Design review of a minibinder against peptide deformylase 2

The target was peptide deformylase 2, with the sequence: MNPELLPIIQLGNPTLRQKAAWVENIHDATIQQLIDDLIATVAKANGVGIASPQVAQSYRLFIVASRPNPRYPHAPEMEPTAMINPKIVGHSTEIVEGWEGCLSVPGIRGLVPRHQAIEVEYTDRYGNLQKQTLTDFVARIFQHEFDHLDGVLFIDRVESNLNTITEEEYQELVTKNTK

The starting binder was: MLLILENKEGNKVIFYVMNGKFYYHVFGEVDVELKTKEDFLKKIEEVAKKYDVDIDMKRLKRLKF

Nothing was measured in the lab: the structures are computed, and every effect was called from a prediction model's assessment of the interface.

The first variant carried F22Y, in the binder's third strand, and its predicted effect was neutral. Neither F22 nor Y22 kept a steady contact with the target, so the added hydroxyl apparently had nothing to engage. The starting design remained the incumbent.

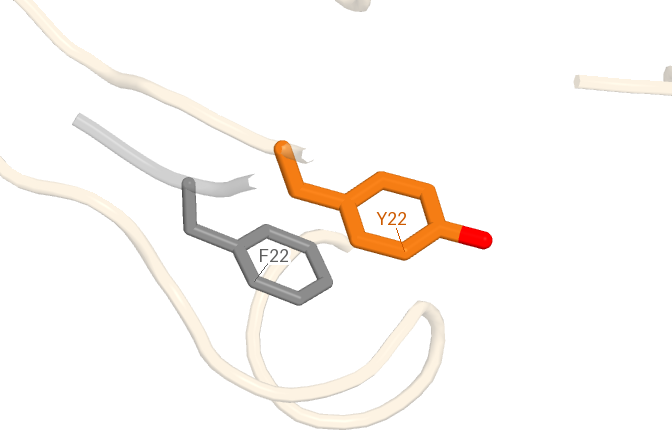
The F22Y edit, with no target residue near enough to draw; close-ups show the old side chain in gray, the new one in orange and target residues in blue. Throughout, dashed lines are the polar contacts of just the one model drawn; the text counts only contacts that most of the models share.

H25W, in the same strand, made the binder far less likely to bind, by the model. H25 had both hydrogen-bonded to the target's R17 and packed against it. With tryptophan, the model could not place the binder reliably. The larger ring may not have fitted, and it lacks the acceptor nitrogen that histidine can offer an arginine. H25 stayed.

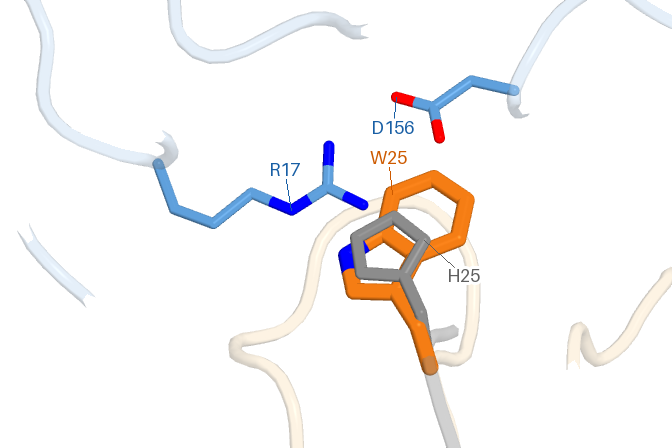
The H25W edit with target residues R17 and D156.

For Y23R, also in the third strand, the predicted effect was negative. Y23 had rested on the target's G12, and R23 did too, so the contacts alone did not explain the loss. Glycine leaves the backbone exposed, and a flat ring may cover it better than a flexible, charged chain. The edit was dropped.

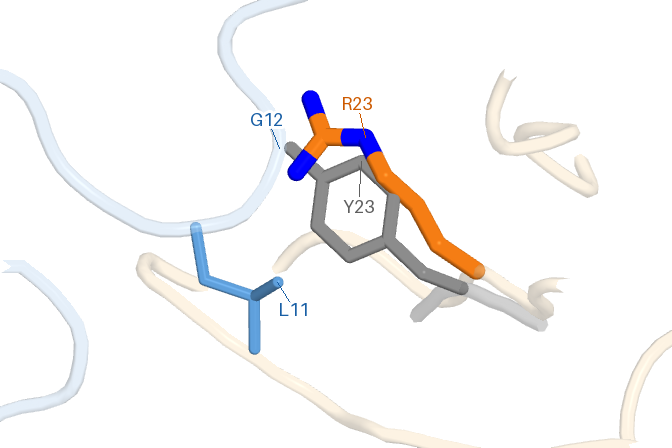
The Y23R edit with target residues L11 and G12.

Pairing Y23F with D31E, a loop edit, had a strongly negative predicted effect. In the incumbent, Y23 lay on the target's G12, while D31 packed against the target's R17 and formed a salt bridge with it. The variant yielded no trustworthy binding arrangement. Removing a hydroxyl and lengthening an acid both look conservative, but since they came together, neither could be singled out. Both were discarded.

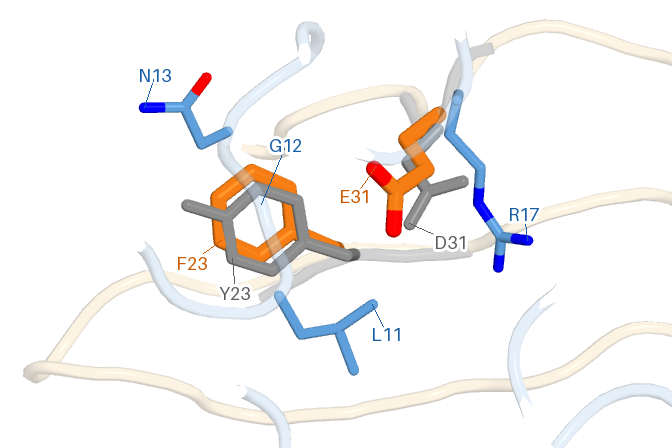
The Y23F and D31E edits with target residues L11, G12, N13 and R17.

With E6K, in the first strand, the binder was more likely to bind, by the model. E6 had only grazed the target's E159, a residue of like charge. K6 formed a salt bridge with it, and the binder's I4 also gained packing against the target's S160. Turning a probable repulsion into an attraction was the simplest explanation. This variant became the incumbent.

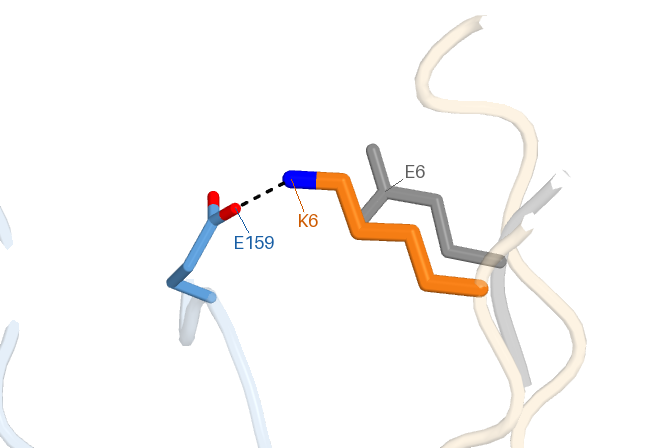
The E6K edit with target residue E159.

The next variant combined I4S, in the first strand, with Y23Q, and the predicted effect was strongly negative. S4 kept the backbone hydrogen bond to the target's N161 but lost the packing that I4 had made on V158 and S160. Q23 merely brushed the target's L11 and G12, where tyrosine had sat against G12. Elsewhere, the binder's K12 gained a hydrogen bond to the backbone of target I155, and its I14 packed on target D156, without rescuing the design. Lost packing at either edited site could have been responsible, and neither edit was kept.

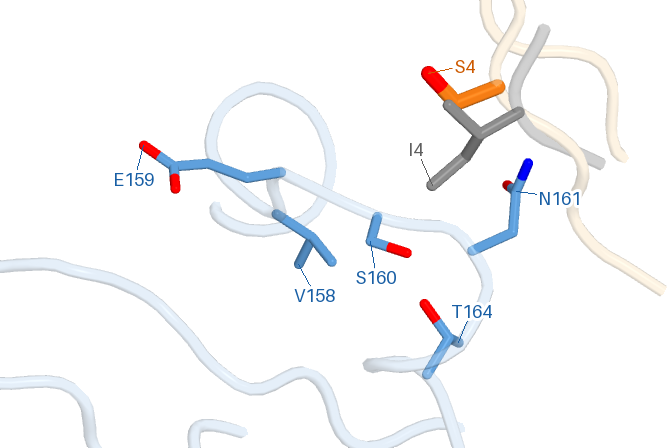
The I4S edit with target residues V158, E159, S160, N161 and T164.

K12M, in the second strand, left the binder much less likely to bind, by the model. K12 had hydrogen-bonded to the backbone of the target's D156 and V158, at the end of a short helix, where exposed carbonyls suit a positively charged amine. Methionine cannot donate those bonds. The binder adopted a different pose, with M12 against the target's I108, T164, I165 and T166 and its backbone bonded to N161. This suggested that the lysine helped fix the original orientation, and it was retained.

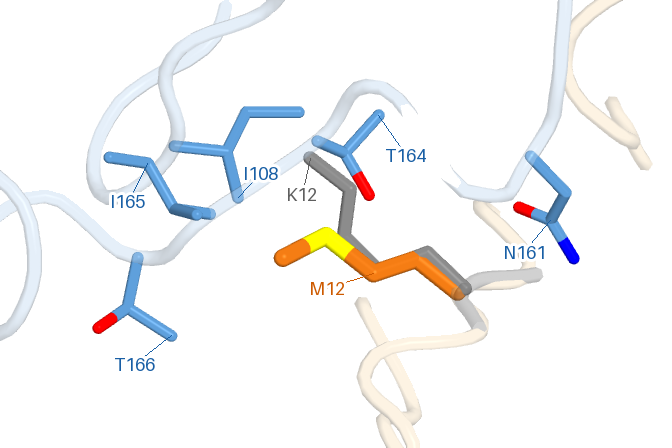
The K12M edit, with the old binder laid onto the new pose, and target residues I108, N161, T164, I165 and T166.

The predicted effect of I4K was negative. The backbone hydrogen bond to the target's N161 survived, but K4 gave up the packing on V158 and S160 and instead bonded to the backbone of I155, D156 and V158. The binder's K12 lost its own bonds to D156 and V158. The new lysine thus seemed to take over a site that was already served, at the price of a useful hydrophobic contact. The incumbent kept I4.

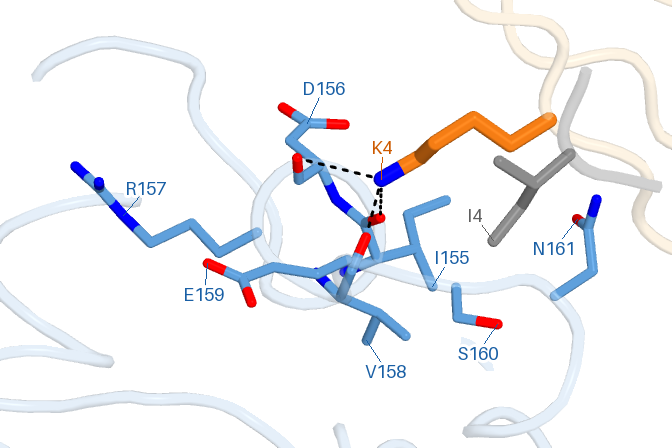
The I4K edit with target residues I155, D156, R157, V158, E159, S160 and N161.

V30L, in a loop, and R59N, in the second helix, together had a positive predicted effect. Neither original residue had touched the target steadily. L30 now reached the target's R17, and N59 packed against its N161. The binder's M1 also settled onto the target's strand at T164, I165 and T166. The gain could have come from either new side chain or from the better seated N-terminus, and this variant could not separate them. Both edits joined E6K in the new incumbent.

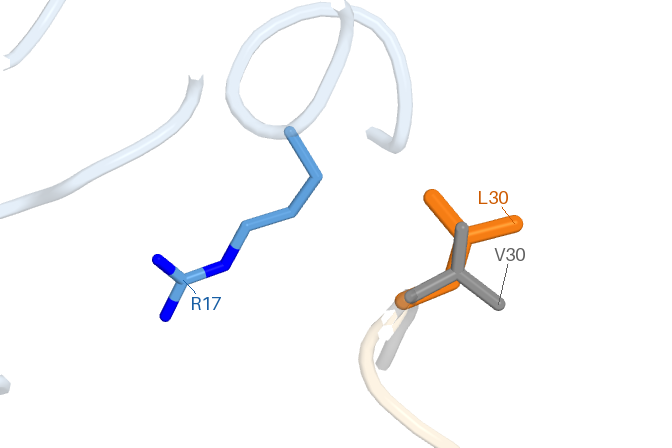
The V30L edit with target residue R17.

M1V, at the binder's N-terminus, made it less likely to bind, by the model. Methionine had spanned the target's T164, I165 and T166, whereas the shorter, branched valine reached only I165 and T166. The binder's L2 picked up T164 but left I108, and the salt bridge from K6 to the target's E159 disappeared. Shortening this side chain appeared to disturb contacts beyond its own, and the edit was set aside.

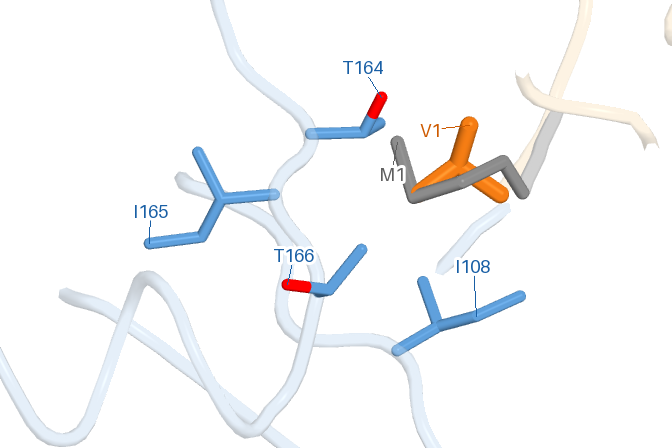
The M1V edit with target residues I108, T164, I165 and T166.

H25E had a large negative predicted effect. In place of the histidine's hydrogen bond and packing with the target's R17, there was no dependable pose to inspect. An acid might seem a natural partner for arginine, but the binder's D31 already supplied one, and the target's D156 lay nearby. Taken with H25W, this suggested that the site favored a compact polar ring over either more bulk or a negative charge. The incumbent stood.

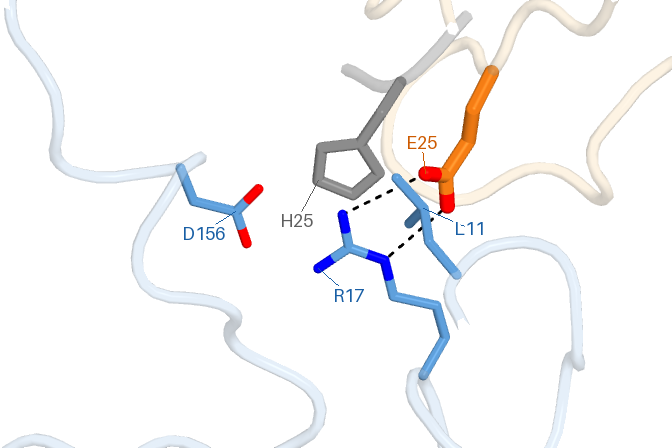
The H25E edit with target residues L11, R17 and D156.

L30A left the binder about as likely to bind, by the model. Alanine lost the leucine's packing on the target's R17, while the binder's R62 gained a hydrogen bond to the backbone of target T164. Either the leucine contact mattered little or the new bond offset its loss. That weakened the case for V30L as the source of the earlier gain, without proving that R59N was responsible. With no improvement, L30 stayed.

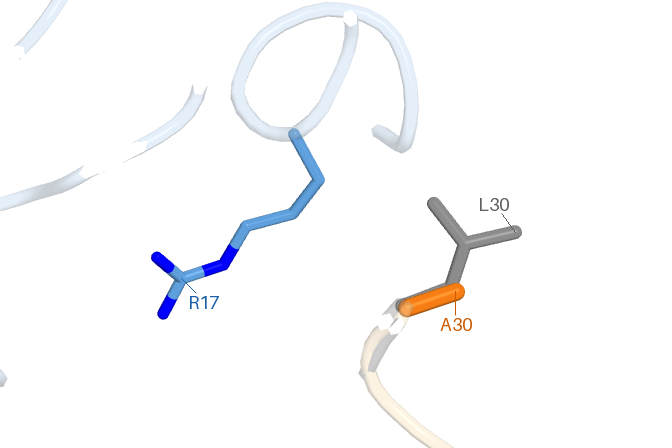
The L30A edit with target residue R17.

When I14V, in the second strand, was combined with H25E, the predicted effect was again strongly negative. In the incumbent, I14 only skimmed the target's I155 and D156, while H25 engaged R17. The model found no convincing placement for the variant. H25E had done the same alone, so it was enough to account for the result, and little could be learned about V14. Neither edit went forward.

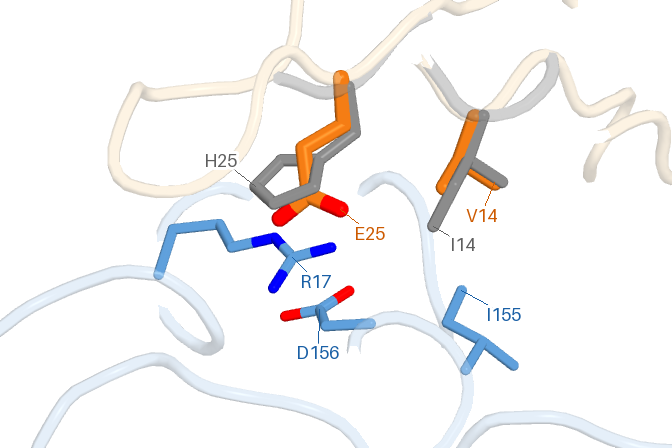
The I14V and H25E edits, with the variant laid onto the earlier design's pose, and target residues R17, I155 and D156.

By the model, D31V made the binder far less likely to bind. Valine still packed against the target's R17 but could not form the salt bridge, and the neighboring L30 lost its contact with R17 as well. Since L30A had shed that contact harmlessly, the missing charge pair was the likelier cause. Charge may not be the whole requirement, because the variant containing D31E also fared badly, though alongside Y23F. D31 was retained.

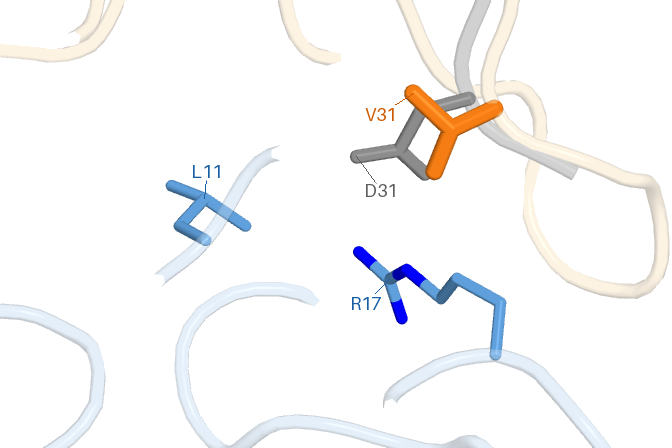
The D31V edit with target residues L11 and R17.

For L2W, in the N-terminal loop, the predicted effect was large and negative. L2 had packed on the target's I108 and I155. W2 kept those contacts and extended to L11 and V105, while the binder's F27 lost its packing on target V152. The bulky ring may have pushed the surfaces out of their best fit, so touching more of a hydrophobic patch brought no benefit. The edit was rejected.

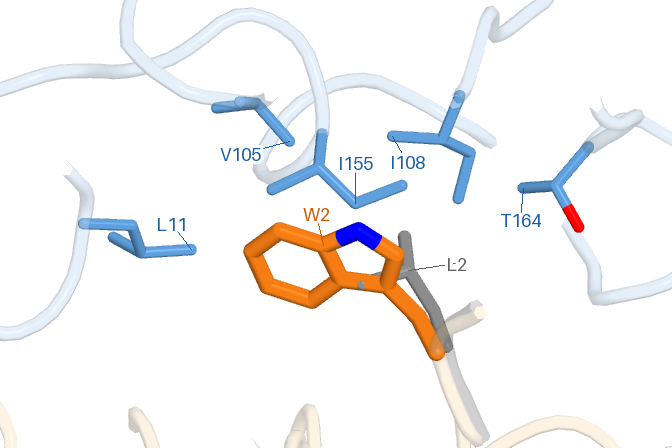
The L2W edit with target residues L11, V105, I108, I155 and T164.

The best design overall carried E6K, V30L and R59N. It had a confidently predicted interface and was far more likely to bind than the starting design, by the model. Its sequence was: MLLILKNKEGNKVIFYVMNGKFYYHVFGELDVELKTKEDFLKKIEEVAKKYDVDIDMKNLKRLKF

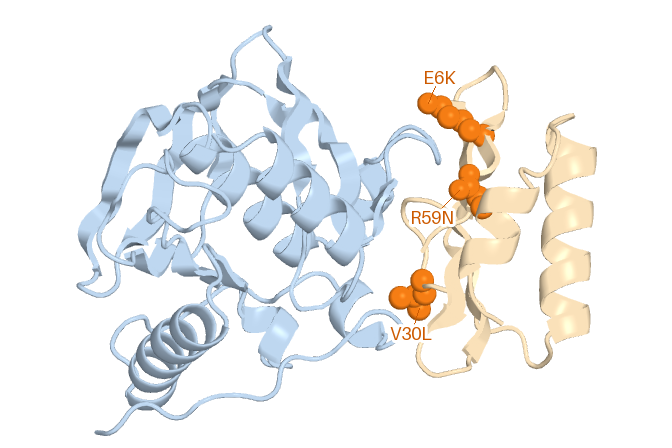
The whole final complex, with the target in pale blue, the binder in pale orange and the side chains that differ from the start as orange spheres.

Against this target, the predictions favored specific polar partners at a few sites. The target's R17 was best served by histidine at binder position 25 and aspartate at 31. The backbone of target D156 and V158 called for the lysine at 12, and target E159 preferred lysine to glutamate at 6.

Around those anchors, the predictions favored well-fitted packing: a long methionine at 1 across target T164 to T166, leucine at 2 on I108 and I155, isoleucine at 4 on V158 and S160, and tyrosine at 23 over G12. Binder positions 22 and 30 tolerated the edits tried. The final model also placed the binder's Y16 and M18 on target L11, F27 on V152 and D156, N59 on N161 and R62 in a salt bridge with E169, but none of these was tested alone.

The predictions argued against tryptophan at binder position 2 or 25, glutamate at 25, arginine at 23, valine at 1, a competing lysine at 4, and hydrophobic replacements for the charged residues at 12 and 31.